# A helical minibinder against chorismate mutase

This site on chorismate mutase from Erysipelotrichaceae poses a problem of mixed chemistry. Acidic and basic side chains crowd its helices, nonpolar ones lie scattered among them, and a loop exposes stretches of backbone. A binder has to cover the nonpolar surface while compensating the polar groups that lose their water.

Target sequence: MATRLDLDRLAIDEIDARLAELFEKRFEVVRDIIDYKVENRLPILDSSREKQIIETNVSRIQDDDIRVYFRKLYADMLDLSREFQDDILREK

Starting minibinder, 75 residues: SELEEEIEEIEERIDEQEAELDEYYEELLDLREQGASDEEFDEVKSERKAVMVEASADMKRLIELEEELEEEEAQ

All structures here are computed, and each effect on binding is a model's estimate, with nothing measured. Each mutant is compared with its parent, the best design up to that point. Residues belong to the binder unless identified as the target's.

## Positions along both binder helices

The first mutant has valine in place of Leu29, on helix 1. The model cannot place the starting design reliably, so the leucine has no known partners. The mutant ranks worse and is set aside. It too lacks a dependable placement, leaving no contacts to explain the result.

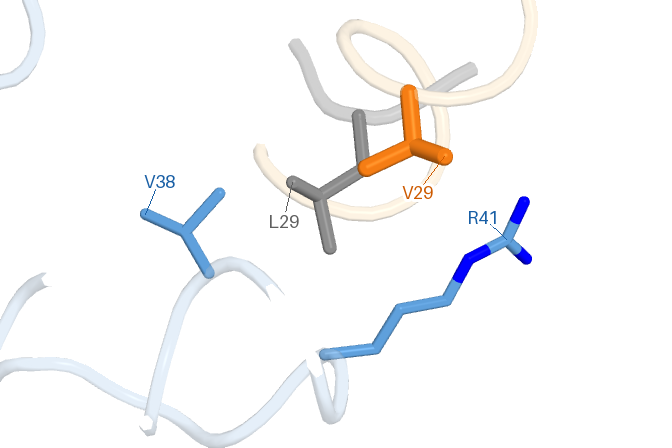
Valine in place of Leu29 near target Val38 and Arg41, with the old side chain gray, the new one orange and target residues blue. These views use one predicted model apiece and draw its polar contacts as dashes; the description keeps to bonds found in a majority of the models.

On helix 2, glutamine goes in place of Lys60, whose partners are likewise unknown. Predicted affinity is essentially unchanged, and the parent stays. Removing this positive charge does not settle how the binder sits.

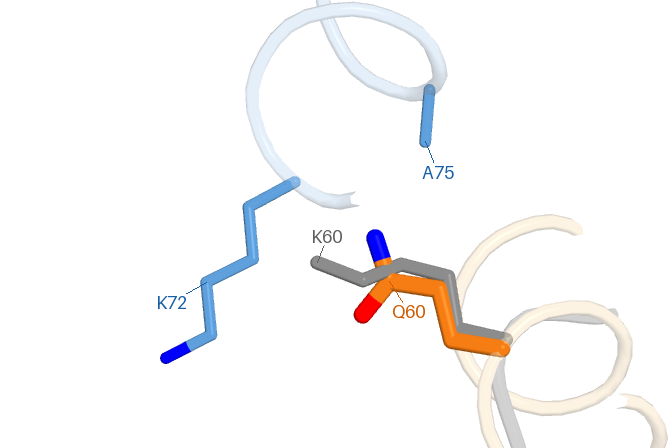
Glutamine in place of Lys60 near target Lys72 and Ala75, with the old binder laid onto the new pose.

The next mutant combines lysine in place of Asp22 and valine in place of Leu29 on helix 1 with tyrosines in place of Phe41 and Lys45 on helix 2. None of the old residues has defined contacts. It ranks about level with the parent and is not kept. The model does now place it: Tyr41 and Tyr45 hydrogen-bond to the backbone of target Leu89 and Asp86, respectively, and Val29 rests against target Arg41. Lys22 finds no lasting partner.

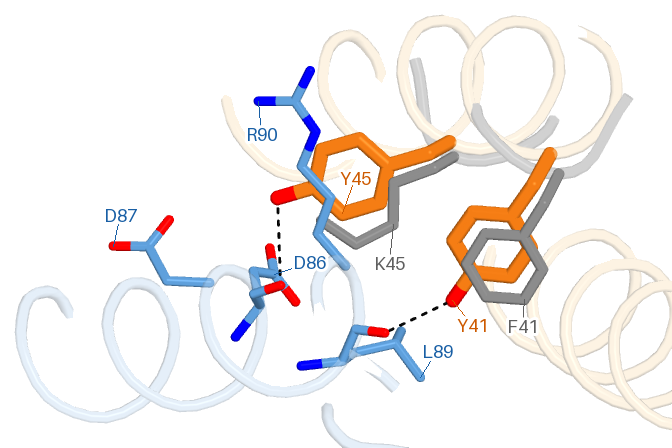
Tyrosines in place of Lys45 and Phe41, with target Asp86, Asp87, Leu89 and Arg90.

## The target's C-terminal helix and neighboring loop

Tyrosine in place of Lys45 is now tried alone, again in the unplaced starting design. By the model, this mutant is far more likely to bind, and it becomes the parent. Tyr45 hydrogen-bonds to the backbone of target Asp86 and lies against target Asp86 and Arg90. A rigid ring tipped with a hydroxyl probably anchors the helix as a flexible lysine cannot. The previous mutant also had this tyrosine, so something among its other replacements apparently cancels the benefit.

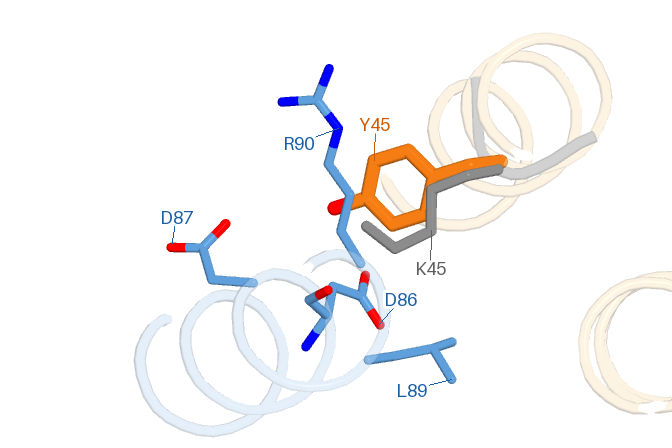
Tyrosine in place of Lys45, with target Asp86, Asp87, Leu89 and Arg90.

Four replacements follow together: glutamate in place of Leu21, serine in place of Glu26, alanine in place of Met52 and glutamine in place of Lys60. In the parent, Leu21 grazes target Leu45, and Met52 grazes target Arg82 and Asp86. Salt bridges join Glu26 to target Arg41, and Lys60 to target Asp76 and Asp79. Predicted affinity increases, and all four are carried forward.

Glu21 sits more fully against target Leu45, Gln60 hydrogen-bonds to the aspartates that the lysine held, and Ser26 and Ala52 make only marginal contact. Elsewhere, Leu28 reaches target Leu89, while Tyr25 loses target Pro43 and Ser56 loses target Asp79. No single replacement can take the credit, but the old salt bridges appear dispensable in this combination.

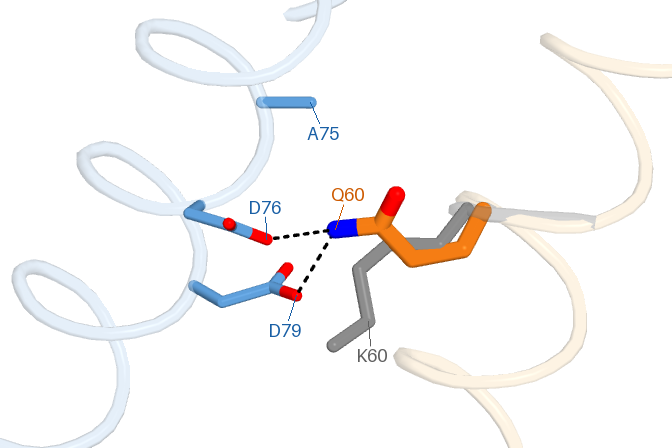
Glutamine in place of Lys60, with target Ala75, Asp76 and Asp79.

The next mutant has methionine in place of Tyr25, valine in place of Leu29 and tyrosine in place of Phe41. Tyr25 hydrogen-bonds to the backbone of target Leu42 and touches target Ile44 and Leu89. Leu29 meets target Arg41, and Phe41 meets target Arg90. The combination is computed to be favorable and becomes the parent.

Met25 nestles among target Val38, Arg41, Leu42 and Leu89, a largely nonpolar patch that may suit its flexible chain. Val29 and Tyr41 keep their predecessors' partners, and Tyr41 adds a hydrogen bond to the backbone of target Leu89. Glu21 now bonds to the backbone of target Leu45, though Arg32 loses its bond to that of target Arg90. The contributions cannot be separated. Valine at 29 ranked worse alone in the starting design, so it may simply be tolerated here.

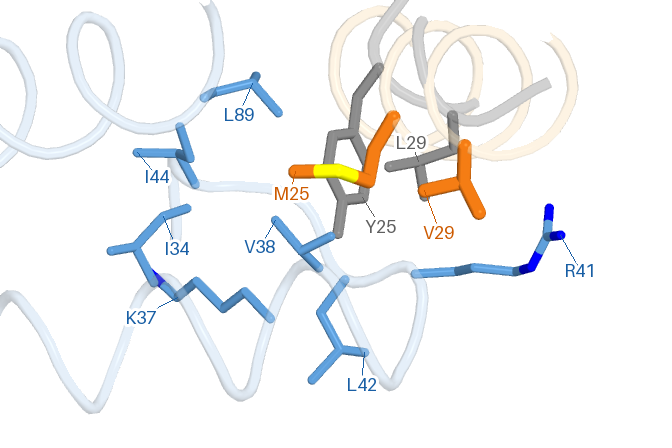
Methionine in place of Tyr25 and valine in place of Leu29, with target residues including Val38, Arg41, Leu42 and Leu89.

Lysine then goes in place of Tyr45, which bonds to the backbone of target Asp86 and contacts target Asp86, Leu89 and Arg90. Predicted affinity decreases sharply, so the tyrosine stays. Without it the model can no longer place the binder reliably, which suggests that the other adopted replacements still depend on this anchor.

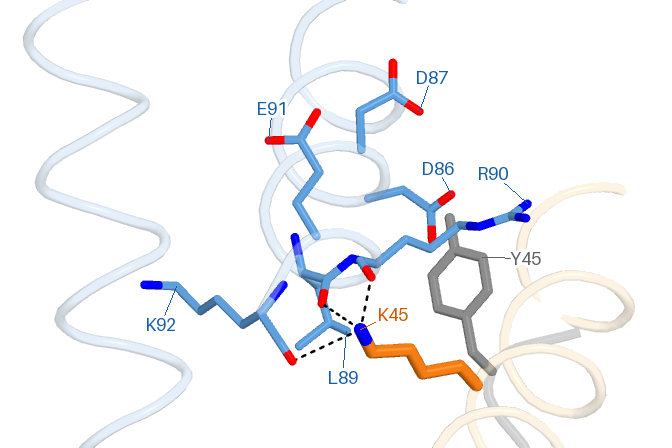
Lysine in place of Tyr45, with target residues including Asp86, Leu89 and Arg90.

## Around target Ser47, Arg71 and Arg82

This mutant carries lysine in place of Glu18, tryptophan in place of Ser26 and histidine in place of Ser56. Glu18 touches target Leu45 and hydrogen-bonds to the side chain and backbone of target Ser47, despite lying near target Asp46. The backbone of Ser26 bonds to target Arg41, and Ser56 bonds to target Arg82. The mutant ranks far worse and is dropped.

The binder shifts on the target. Lys18 pairs with target Glu50 but approaches the positive target Arg82, Trp26 spreads across target Val38, Arg41 and Ile44, and His56 bonds to target Asp79. The hydrogen bonds of Glu18 and Glu21 disappear, as does the salt bridge from Glu11 to target Lys51. Either the charge reversal or the added bulk could be responsible.

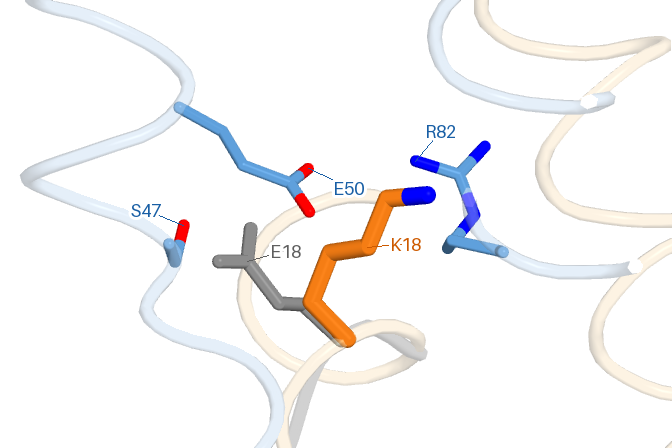
Lysine in place of Glu18 near target Ser47, Glu50 and Arg82, with the old binder laid onto the new pose.

Valine in place of Ile63 shortens a helix 2 side chain that touches target Ile54, Arg71 and Ala75. The ranking hardly moves, and the parent is retained. Val63 no longer reaches target Ile54, but Met59 picks up target Leu45 and Glu50, perhaps in compensation.

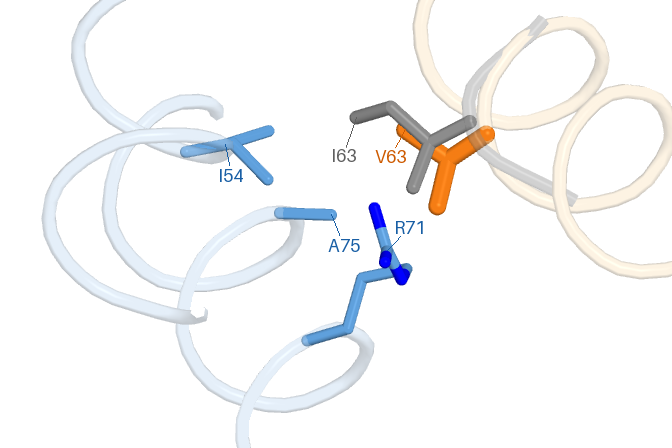
Valine in place of Ile63, with target Ile54, Arg71 and Ala75.

Threonine in place of Ser56 adds a methyl group to the residue bonded to target Arg82. The replacement is computed to be neutral and is not adopted. Thr56 keeps the hydrogen bond and touches target Asp79, while Ile63 loses target Ile54 and Glu70 loses its salt bridge to target Arg71. Gains and losses seem to balance.

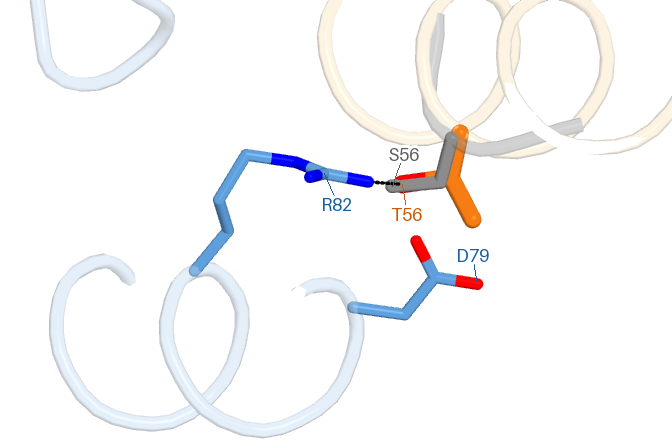
Threonine in place of Ser56, with target Asp79 and Arg82.

## From target Asp86 to the C terminus

Next come leucine in place of Glu21, methionine in place of Arg32, arginine in place of Tyr41 and glutamine in place of Lys49. Glu21, Arg32 and Tyr41 hydrogen-bond to the backbone of target Leu45, Lys92 and Leu89, respectively, and Lys49 forms a salt bridge with target Asp86. The model finds this mutant less likely to bind, and the parent stands.

Leu21, Met32 and Gln49 still touch the same partners but lose the polar bonds, Arg41 of the binder only brushes target Lys92, and Tyr45 loses target Leu89. Giving up the backbone hydrogen bonds is a plausible cause, although none is tested alone.

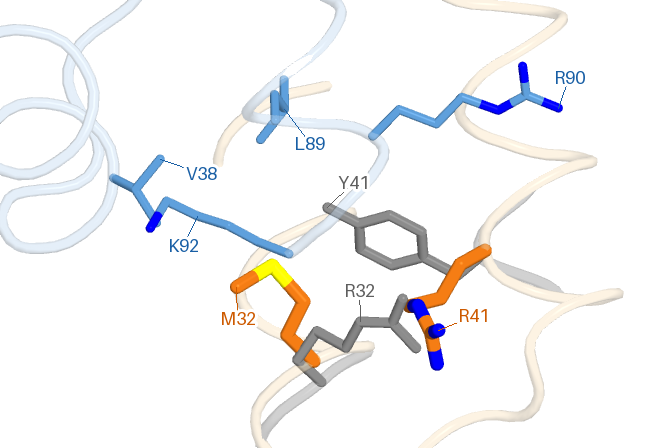
Methionine in place of Arg32 and arginine in place of Tyr41, with target Val38, Leu89, Arg90 and Lys92.

Another mutant has asparagine in place of Asp22, glutamate in place of Arg48 and threonine in place of Ser56. Asp22 rests on target Pro43, Arg48 pairs with target Asp86 and touches target Leu89, and Ser56 bonds to target Arg82. Predicted affinity stays about the same, and nothing is carried forward. Asn22 and Thr56 preserve the old contacts, but Glu48 brings a like charge close to target Asp86, and Lys49 loses its salt bridge there. The contacts do not explain why this costs so little, though water may screen these charges.

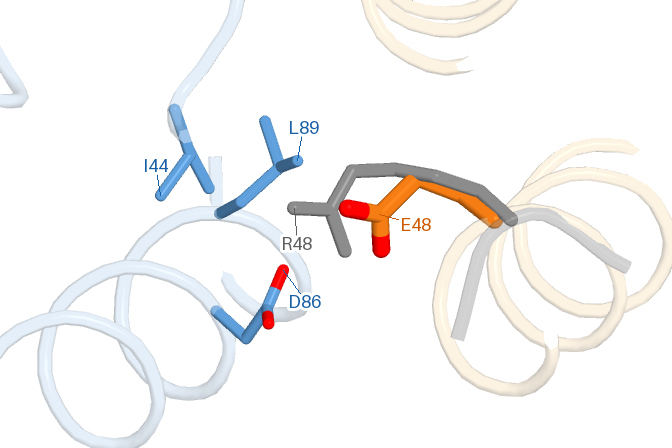
Glutamate in place of Arg48, with target Ile44, Asp86 and Leu89.

## The target loop and its adjoining helices

Alanine in place of Asp22 trims the helix 1 residue that lies against target Pro43. This mutant ranks better and becomes the parent. Ala22 keeps the proline contact, Glu18 now shares it, Ser26 gains a side-chain hydrogen bond to target Arg41, and Met59 reaches target Leu45. Alanine favors helices and brings no charge to the nonpolar ring, which may let the loop fit more closely. Lysine and asparagine appear here only in combinations with no net effect, so their own contributions are unknown.

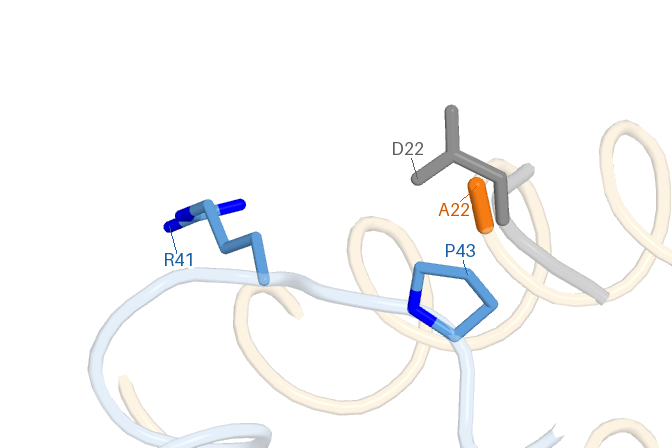
Alanine in place of Asp22, with target Arg41 and Pro43.

Tryptophan goes in place of Glu18, which runs along target Pro43, Leu45 and Asp46 and hydrogen-bonds to target Ser47. The replacement is computed to be strongly unfavorable and is rejected. Trp18 touches only target Pro43, and Glu21 loses its bond to the backbone of target Leu45. The position probably needs a hydrogen-bond acceptor, which neither tryptophan nor the earlier lysine supplies.

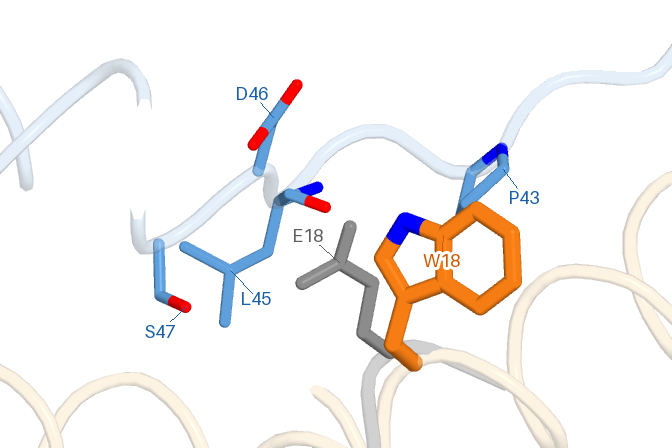
Tryptophan in place of Glu18, with target Pro43, Leu45, Asp46 and Ser47.

On helix 2, tryptophan in place of Met59 enlarges a residue that contacts target Leu45 and Ser47. Predicted affinity decreases, and methionine stays. Trp59 meets target Ser47, Glu50 and Lys51 and hydrogen-bonds to that glutamate, but Gln60 loses target Ala75 and its bond to target Asp79. The ring may win its contacts by nudging helix 2 away from others.

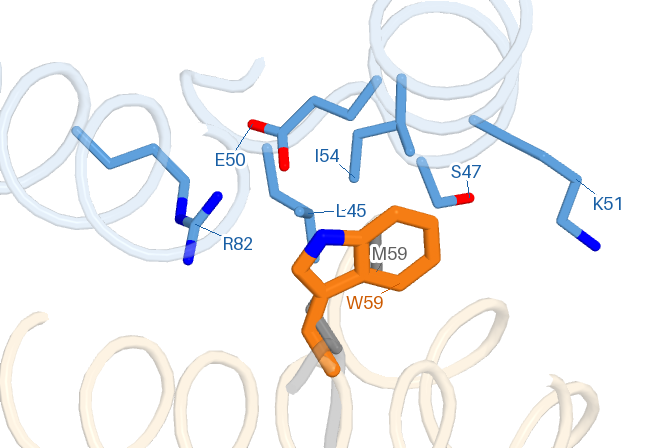
Tryptophan in place of Met59, with target residues including Leu45, Ser47, Glu50 and Lys51.

Aspartate in place of Met25 alters the residue seated among target Val38, Arg41, Leu42 and Leu89. By the model, the mutant is far less likely to bind, and it is not kept. Asp25 turns to target Pro43 and bonds to the backbone of target Ile44, while Glu21 loses its backbone partner and Tyr45 loses target Leu89. A short, charged side chain presumably leaves the nonpolar patch uncovered.

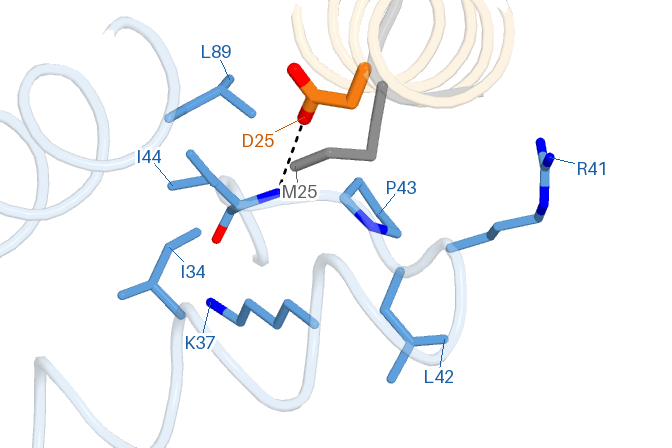
Aspartate in place of Met25, with target residues including Leu42, Pro43, Ile44 and Leu89.

## The interface as a whole

The best design is the parent formed by alanine in place of Asp22. It differs from the start by Glu21, Ala22, Met25, Ser26, Val29, Tyr41, Tyr45, Ala52 and Gln60, ranks far better, and has a confidently predicted interface.

Final sequence: SELEEEIEEIEERIDEQEAEEAEYMSELVDLREQGASDEEYDEVYSERKAVAVEASADMQRLIELEEELEEEEAQ

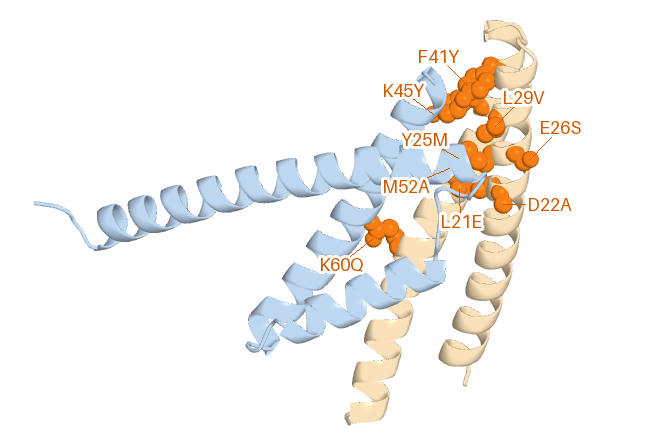
The final complex, with the target pale blue, the binder pale orange and side chains that differ from the start as orange spheres.

The predictions favor an interface built on three binder positions: tyrosine at 45, bonding to the backbone of target Asp86 beside target Leu89 and Arg90; a flexible nonpolar residue such as methionine at 25, covering target Val38, Leu42 and Leu89; and an acceptor such as glutamate at 18, facing target Ser47. A single replacement at each sharply lowers predicted affinity. They also favor a small, uncharged alanine at 22 against target Pro43, and methionine over tryptophan at 59.

Hydrogen bonds from Glu21, Arg32 and Tyr41 to the target backbone look useful, though the evidence comes only from combinations. Position 56 accepts serine or threonine, position 63 accepts isoleucine or valine, and the salt bridges to target Asp86 seem to matter little. The predictions argue against lysine at 45, an acid at 25 and a bulky ring at 18 or 59, and against buying new contacts at the expense of the established fit along the target's loop and C-terminal helix.